Antibody substitutions against cytochrome c-551

The target is cytochrome c-551: MKKILIPMLALGGALAMQPALAQDGEALFKSKPCAACHSVDTKMVGPALKEVAAKNAGVEGAADTLALHIKNGSQGVWGPIPMPPNPVTEEEAKILAEWVLSLK

The starting antibody Fv, numbered sequentially along each chain, is: VH: QVQLQQSGPRLVRPSQTLSLTCAISGDSGDSMIQAWSWIRQSPSRGLEWLGRTLFILQWFNDYAVSVKSRITVNPDTSRNQFTLQLNSVTPEDTALYYCARENPVDYDLYAEYWGQGTLVTVSS VL: QSALTQPASVSGSPGQSITISCTGTSSDIGRYDVVSWYQQHPDKAPKVLLYDVSKRPSGVSSRFSGSKSGNTASLTISGLQAEDQADYHCSSNASGNETVFGGGTKLTVL

Backbone model:
Amino acid sequence: MKKILIPMLALGGALAMQPALAQDGEALFKSKPCAACHSVDTKMVGPALKEVAAKNAGVEGAADTLALHIKNGSQGVWGPIPMPPNPVTEEEAKILAEWVLSLK
Amino acid sequence: QVQLQQSGPRLVRPSQTLSLTCAISGDSGDSMIQAWSWIRQSPSRGLEWLGRTLFILQWFNDYAVSVKSRITVNPDTSRNQFTLQLNSVTPEDTALYYCARENPVDYDLYAEYWGQGTLVTVSS
Amino acid sequence: QSALTQPASVSGSPGQSITISCTGTSSDIGRYDVVSWYQQHPDKAPKVLLYDVSKRPSGVSSRFSGSKSGNTASLTISGLQAEDQADYHCSSNASGNETVFGGGTKLTVL
């Protein structure tokens, strides 16, 4: 009678299948409702993200301020149209804010 | 052809509530943002913005500081209307009242469509 | 009271150009391009002429143009016509979530 040896491979292959780690601010931007109002280069209902980065260049605490605005919403920063609260965690808001501030 | 039709009383007694309605017809299309405002006009103060109700994923209301404690603007989407309530009126609230539909452009708004105006007198 | 200052009146002759100024502060005019202009004939509702300082809605004549320098926005009307005789109002939607109007300017066409 044959012995069938099935090697117990520790298949890191399922992990190598990738998850896109949620450390990518661009991926979070595309997975959230952000693109309905924003683009990187062109103003829409909201400012272009490069304009946001430029306005906040050299501003101390800008990442924390932007993260609060992304999570809780903001009004009156750019004009009369508010940004509503977004369905993001505090960590996701921080990742998005840092990504926006990195745009040039 | 968006059209705004106003209705409401022309005479209100001091200390009462002024209530006006603005009916909207000929919608300019489905927009992610919808914004409506009330503006009044008097010889002594000219044009005076009173408040705005705005929909972008949820409703936001903004009111002029001068009336913030007395004003409410309410949308009634089921009837394609929005209302102004101004409480505790005095003769200084006598004015020509306009409703307006604002058009969103980039991150700004402008009043593209105006109602016909309602002259409201506050007097005993 | 208006935060935006306009001249009370201006006048011009048919065919001429005139300019109406709207002066505010850096926080309502200087930093932001959220200025609009409205025309109002007697006993009529205002009608928008310009938004975002210089942009014309569809159907507004190119005789109406706008600009901004520092804390002053300007409306220029070229080729004046009798029907341009009206009141003109500027507004700003600067930060602070409110709309603020100027005091208005009466244009007389002589």
């Amino acid at each position: 009678m044959k012995k069938i040896l099935i090697p117990m491979l520790a298949l890191g292959g399922a992990l190598a299948m990738q998850p896109a780690l949620a450390q990518d601010g661009e991926a979070l931007f595309k997975s959230k409702p952000c693109a309905a109002c924003h683009s990187v280069d062109t103003k829409m209902v909201g400012p272009a993200l490069k304009e946001v980065a430029a306005k906040n260049a050299g501003v101390e605490g800008a990442a924390d301020t932007l993260a609060l605005h992304i999570k809780n919403g903001s009004q009156g920063v750019w004009g009369p149209i508010p940004m509503p609260p977004n369905p993001v965690t505090e960590e996701e808001a921080k990742i998005l804010a840092e990504w926006v501030l990195s745009l040039k | 052809q968006v059209q705004l039709q106003q209705s409401g009383p022309r005479l209100v007694r001091p200390s009462q509530t002024l209530s006006l309605t603005c009916a909207i017809s000929g919608d300019s299309g489905d927009s992610m943002i919808q914004a409506w405002s009330w503006i009044r006009q008097s010889p002594s103060r000219g044009l005076e913005w009173l408040g705005r109700t705005l929909f972008i994923l949820q409703w936001f209301n903004d009111y002029a500081v001068s009336v913030k404690s007395r004003i409410t603007v309410n949308p009634d989407t089921s009837r394609n209307q929005f209302t102004l309530q101004l409480n505790s009126v005095t003769p200084e609230d006598t004015a020509l009242y306009y409703c307006a539909r604002e058009n969103p452009v980039d991150y700004d708004l402008y009043a593209e469509y105006w109602g016909q105006g309602t002259l409201v007198t506050v007097s005993s | 009271q208006s935060a935006l200052t306009q001249p009370a009146s201006v006048s011009g002759s048919p065919g001429q150009s005139i300019t109406i100024s709207c002066t505010g502060t850096s926080s309502d005019i200087g930093r932001y391009d959220v200025v609009s202009w409205y025309q109002q004939h007697p006993d009529k509702a205002p009608k928008v002429l310009l938004y975002d300082v210089s942009k014309r809605p569809s159907g507004v004549s190119s005789r109406f143009s706008g600009s901004k320098s520092g804390n002053t926005a300007s409306l220029t009307i070229s080729g004046l016509q009798a029907e341009d005789q009206a009141d003109y109002h500027c507004s700003s939607n600067a930060s602070g979530n409110e709309t603020v109007f100027g005091g208005g300017t009466k244009l007389t066409v002589l």

All structures and binding outcomes here are computed predictions, not measurements.

Heavy-chain Phe60 rests on target Pro82 and Pro84, while heavy-chain Asp108 grazes target Pro80 and Ile81. Does changing phenylalanine 60 to glutamate and aspartate 108 to glycine leave the target bound more firmly? No, less firmly, by prediction, so the start remains the running best. The variant has no reliable pose. Losing a ring against the prolines may hurt, as may a more flexible loop, but the effects cannot be separated.

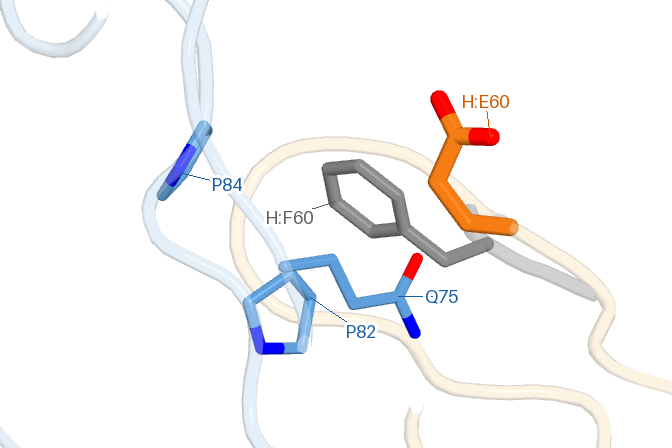
Heavy-chain phenylalanine 60 (gray) to glutamate (orange), overlaid on the earlier pose, with target Gln75, Pro82 and Pro84 (blue). Dashes in these pictures mark polar contacts in a single prediction; the text counts only contacts that most of the models share.

Heavy-chain Met32, in CDR-H1, just brushes target Ala36. Is predicted binding worse or better on changing methionine 32 to aspartate? Neither; it is about the same, and methionine stays. Asp32 makes no lasting contact, though heavy-chain Ile56 now meets target Cys37. Position 32 seems too peripheral to matter much.

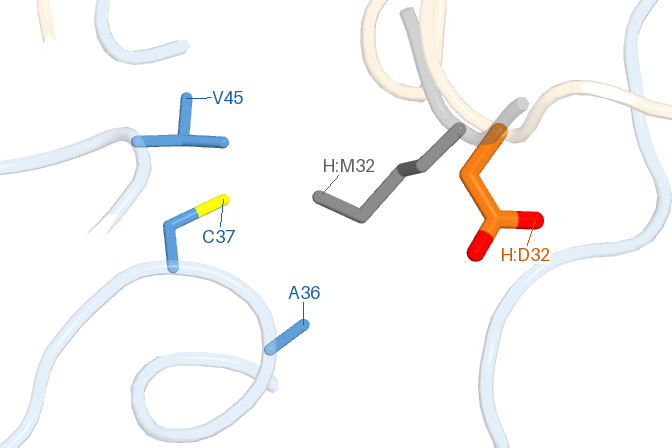
Heavy-chain methionine 32 to aspartate, with target Ala36, Cys37 and Val45.

Light-chain Ser95, in CDR-L3, has no consistent contact with the target. What's the verdict on serine 95 to glutamine? Neutral: modelled binding is essentially unchanged, and serine stays. The longer side chain also finds no steady partner, which probably explains the result.

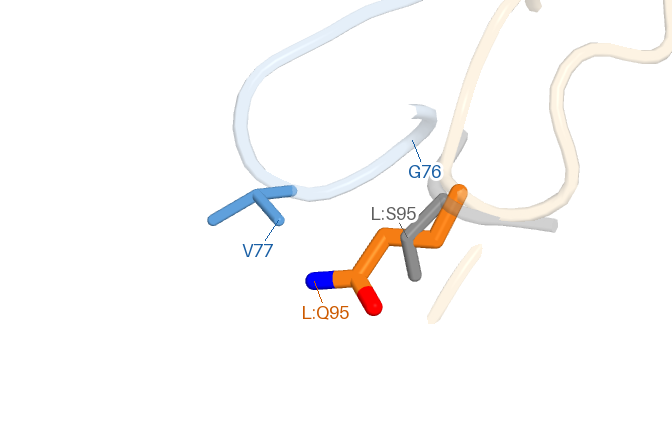
Light-chain serine 95 to glutamine, with target Gly76 and Val77.

Heavy-chain Leu54, in CDR-H2, lies against target Pro82. What is the expected affinity change for leucine 54 to methionine? A decrease, so leucine stays. The variant's placement is uncertain. Methionine is also hydrophobic, so leucine's compact, branched shape may be what suits the proline ring.

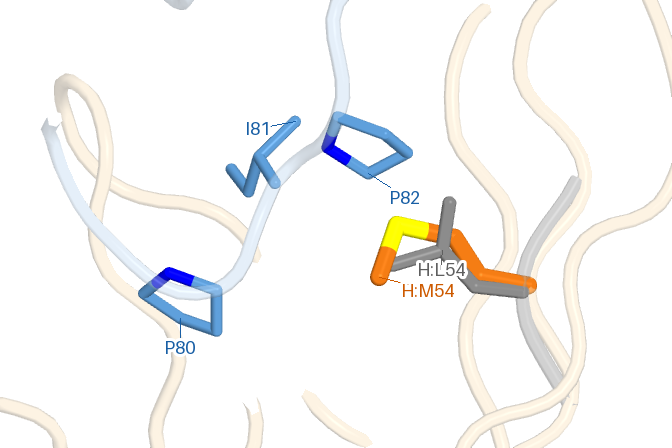
Heavy-chain leucine 54 to methionine, with target Pro80, Ile81 and Pro82.

Heavy-chain Leu109, in CDR-H3, nestles against target Pro80 and Ile81. What happens to binding on changing leucine 109 to arginine? It is predicted to go down, and the substitution is dropped. No dependable pose emerges, but a long, charged side chain is plausibly a poor match for this nonpolar patch.

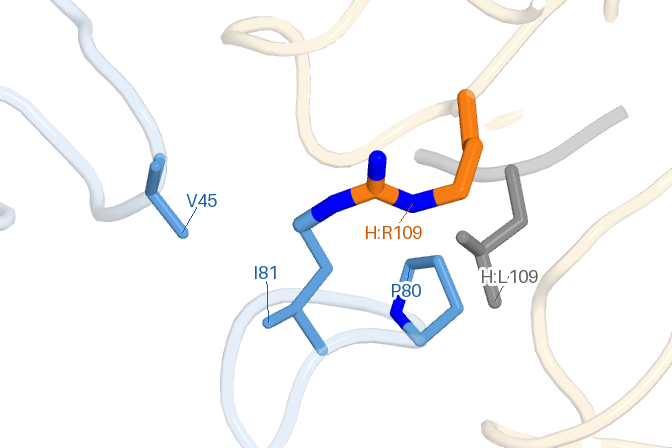
Heavy-chain leucine 109 to arginine, with target Val45, Pro80 and Ile81.

At that same patch, how does changing heavy-chain leucine 109 to phenylalanine alter the interaction? The modelled interaction is diminished, and leucine again stays. This pose is also unresolved. Since a nonpolar ring fares poorly too, the site probably selects for size and shape, with both replacements too large.

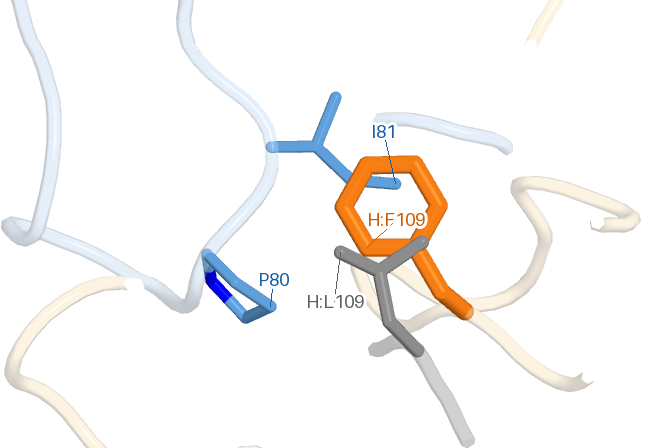
Heavy-chain leucine 109 to phenylalanine, with target Pro80 and Ile81.

Heavy-chain Asp106, in CDR-H3, contacts target Lys43, and light-chain Gly96, in CDR-L3, skims target Gly76. Does changing aspartate 106 to methionine and glycine 96 to glutamine hold the target more firmly than the running best does? No, predicted binding is weaker, and neither is kept. The new contacts cannot be read with confidence. Removing a negative charge beside the lysine could be responsible, as could adding bulk where glycine sits.

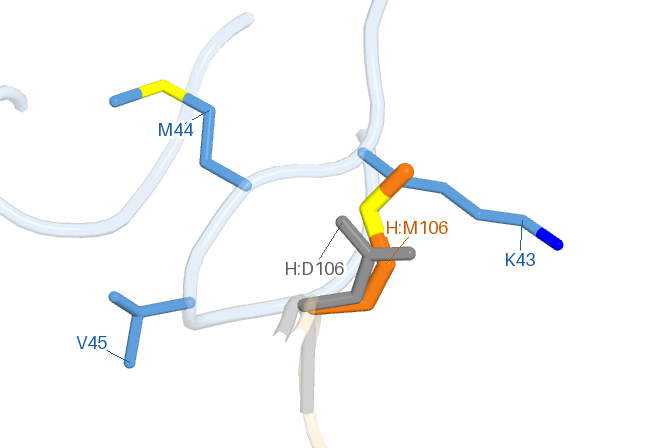
Heavy-chain aspartate 106 to methionine, with target Lys43, Met44 and Val45.

Back at heavy-chain Leu54, beside target Pro82, is predicted binding worse or better on changing leucine 54 to asparagine? Worse, so the running best stands. The model offers no trustworthy arrangement. Asparagine is similar in size but polar, whereas methionine is nonpolar but unbranched, suggesting that both shape and hydrophobicity matter here.

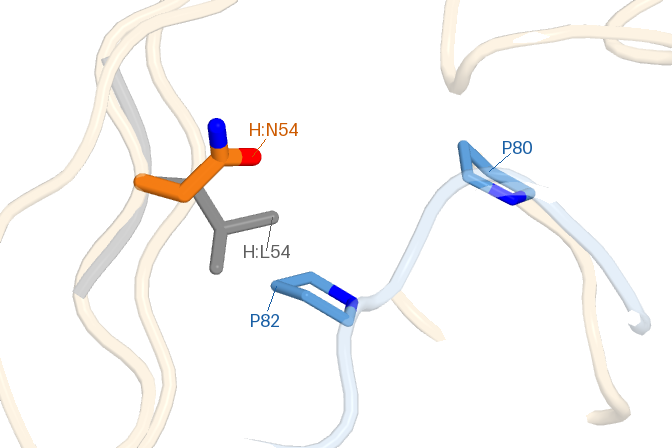
Heavy-chain leucine 54 to asparagine, overlaid on the earlier pose, with target Pro80 and Pro82.

Heavy-chain Phe60, in CDR-H2, sets its ring against target Pro82 and Pro84. What's the verdict on phenylalanine 60 to tyrosine? Favourable: predicted binding improves, and this becomes the running best. Tyr60 keeps target Pro82 and trades Pro84 for Gln75. Unlike glutamate, it preserves the ring, and its hydroxyl may suit the polar glutamine nearby, although no hydrogen bond is seen.

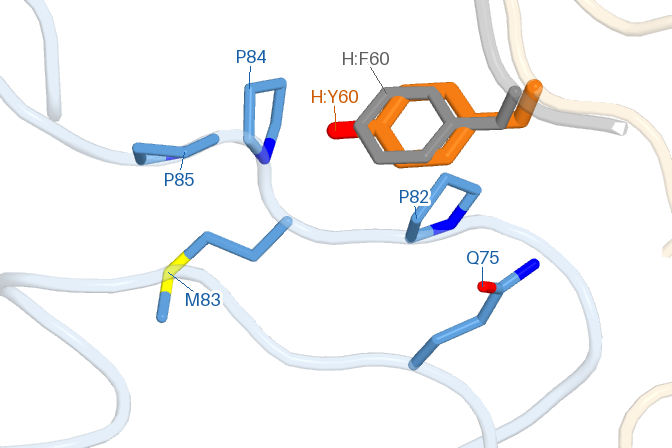
Heavy-chain phenylalanine 60 to tyrosine, with target Gln75, Pro82 and Pro84.

Light-chain Asn93, in CDR-L3, touches target Pro80. What is the expected affinity change for asparagine 93 to phenylalanine? A large increase, and the substitution joins heavy-chain Tyr60 in the running best. Phe93 covers target Gly76 and Gly79 as well as Pro80. Glycines leave the backbone exposed, probably giving a broad, flat ring a surface to lie on.

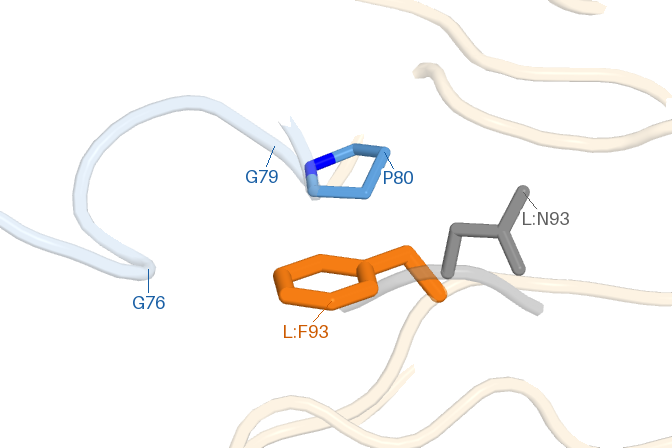
Light-chain asparagine 93 to phenylalanine, with target Gly76, Gly79 and Pro80.

Light-chain Arg31, in CDR-L1, only just reaches target Gly76. What happens to binding on changing arginine 31 to leucine? It is predicted to fall sharply, so arginine stays. Leu31 has no stable contact, and the heavy chain's contacts shift. Its Ile33, Ile56 and Tyr60 lose target Ile81, Pro82 and Gln75, respectively. Its Leu57 and Tyr60 gain target Pro33 and Pro84, and its Asp106 forms a backbone hydrogen bond with target Met44. Arginine may help orient the antibody, but its slight contact does not explain so large a loss.

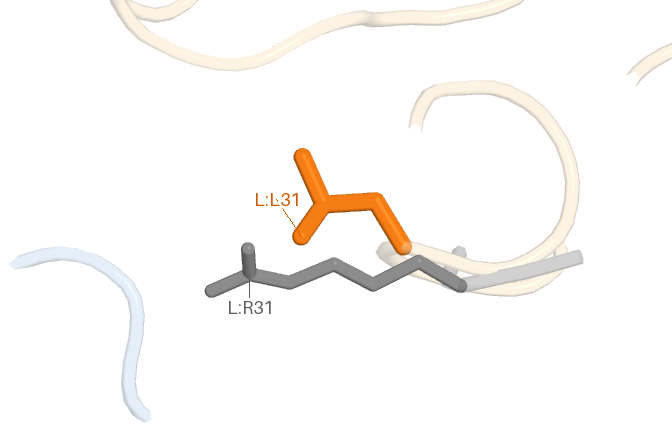
Light-chain arginine 31 to leucine, with the earlier antibody overlaid on the new pose and no target residue near enough to draw.

Heavy-chain Tyr107, in CDR-H3, presses on target Lys43, Pro47 and Trp78 and shares a backbone hydrogen bond with Met44. Light-chain Tyr32, in CDR-L1, lies along target Gly76, Trp78 and Gly79 and hydrogen-bonds to the Gly76 backbone. How does changing tyrosine 107 to glutamine and tyrosine 32 to methionine alter the interaction? It leaves the predicted interaction about the same, and both tyrosines stay.

Gln107 keeps target Lys43, Pro47 and the Met44 bond, adds Gly46, and swaps packing against Trp78 for a hydrogen bond to its backbone. Light-chain Met32 retains only target Trp78 and Gly79. Light-chain Arg31 and heavy-chain Asp106 gain hydrogen bonds to the target backbone at Gly76 and Met44, respectively, while heavy-chain Ile33 loses target Ile81. Gains and losses may cancel.

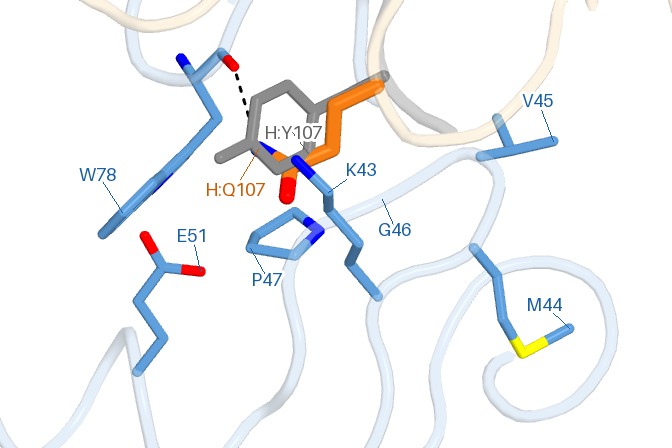
Heavy-chain tyrosine 107 to glutamine, with target Lys43, Met44, Gly46, Pro47 and Trp78.

Light-chain Val34, in CDR-L1, sits against target Pro80. Does changing valine 34 to tyrosine leave the target bound more firmly? No, less firmly in the model, so valine stays. Tyr34 reaches target Trp78, Gly79 and Pro80 and hydrogen-bonds to the Trp78 backbone. Heavy-chain Tyr107 gains target Gly46 and a hydrogen bond to Glu51 but loses its Met44 bond, and light-chain Tyr32 stops packing against target Gly76. The larger residue may disturb its neighbours more than its new contacts repay.

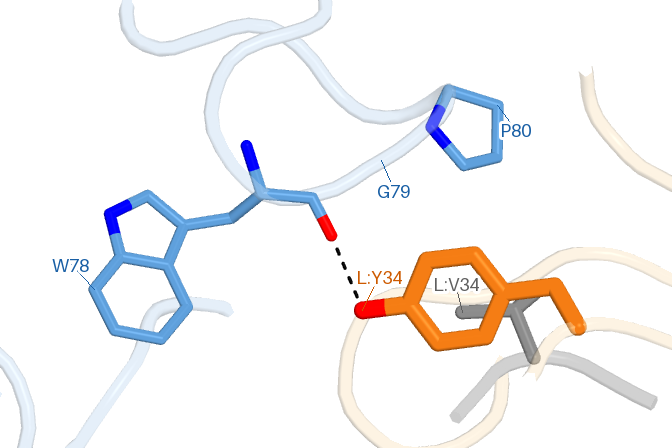
Light-chain valine 34 to tyrosine, with target Trp78, Gly79 and Pro80.

Heavy-chain Ile33, in CDR-H1, meets target Val45 and Ile81, while heavy-chain Ile56, in CDR-H2, meets target Pro82 and Pro84. Is predicted binding worse or better on changing isoleucine 33 to valine and isoleucine 56 to leucine? Better, and both enter the running best. Val33 keeps the same partners, and Leu56 keeps only Pro84. Heavy-chain Tyr107 picks up target Gly46, while light-chain Tyr32 loses its packing against target Gly76. An easier fit is possible, but the contacts give no clear explanation, and neither substitution can be credited alone.

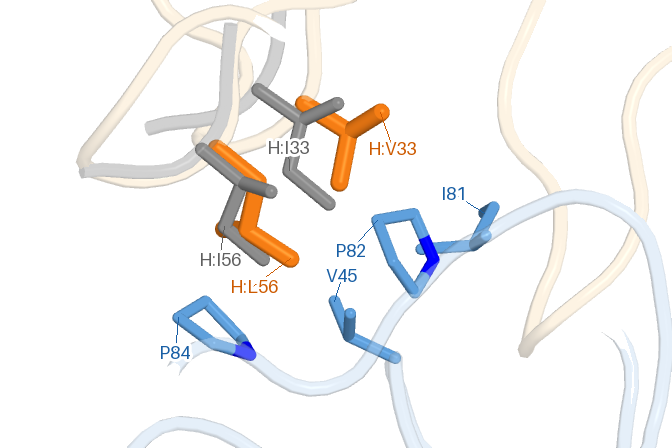
Heavy-chain isoleucine 33 to valine and isoleucine 56 to leucine, with target Val45, Ile81, Pro82 and Pro84.

Heavy-chain Met32 now lightly touches target Ala36, Cys37 and Val45. What's the verdict on methionine 32 to leucine? Neutral: computed binding hardly changes, and methionine stays. Leu32 makes the same glancing contacts. As with aspartate, this suggests a tolerant position at the rim.

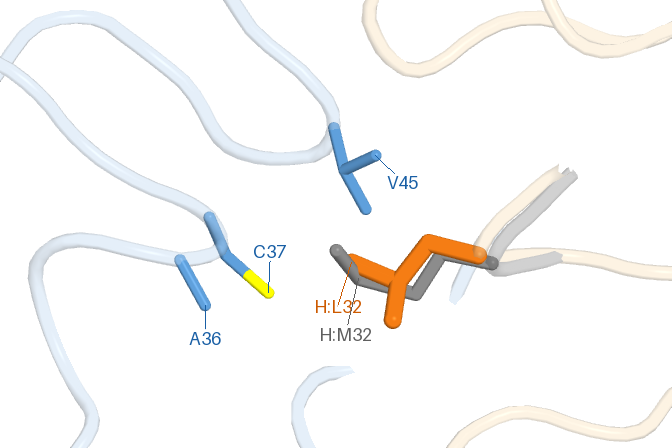
Heavy-chain methionine 32 to leucine, with target Ala36, Cys37 and Val45.

The best design overall carries heavy-chain Val33, Leu56 and Tyr60 and light-chain Phe93, and is predicted to bind far better than the start: VH: QVQLQQSGPRLVRPSQTLSLTCAISGDSGDSMVQAWSWIRQSPSRGLEWLGRTLFLLQWYNDYAVSVKSRITVNPDTSRNQFTLQLNSVTPEDTALYYCARENPVDYDLYAEYWGQGTLVTVSS VL: QSALTQPASVSGSPGQSITISCTGTSSDIGRYDVVSWYQQHPDKAPKVLLYDVSKRPSGVSSRFSGSKSGNTASLTISGLQAEDQADYHCSSFASGNETVFGGGTKLTVL

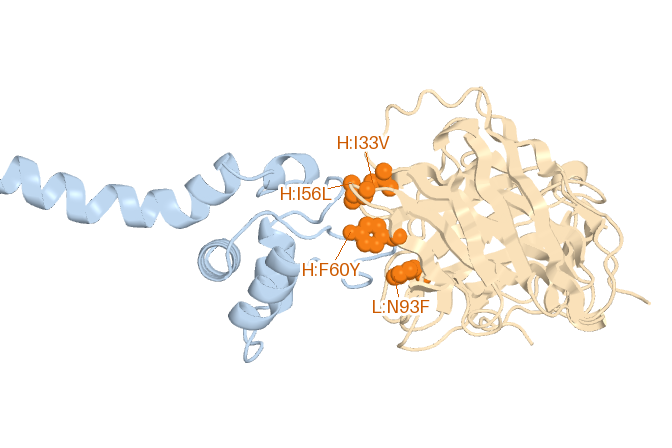
The final complex, with the target pale blue, the antibody pale orange and side chains that differ from the start as orange spheres.

The predictions favour a binder that covers the target's glycine- and proline-rich loop from Gln75 to Pro84. Aromatic rings suit two places: phenylalanine at light-chain 93, over target Gly76, Gly79 and Pro80, and tyrosine at heavy-chain 60, by target Gln75 and Pro82. Compact, branched hydrophobic residues suit the surrounding positions, with leucine at heavy-chain 54 and 109, valine at light-chain 34, and heavy-chain Val33 and Leu56 as a pair.

They also favour keeping light-chain Arg31 and, less certainly, heavy-chain Asp106 and the backbone bond from heavy-chain 107 to target Met44. Heavy-chain 32 and light-chain 95 appear to offer little gain. Avoid longer or polar replacements at heavy-chain 54 and extra bulk at heavy-chain 109 or light-chain 34, even when it adds contacts.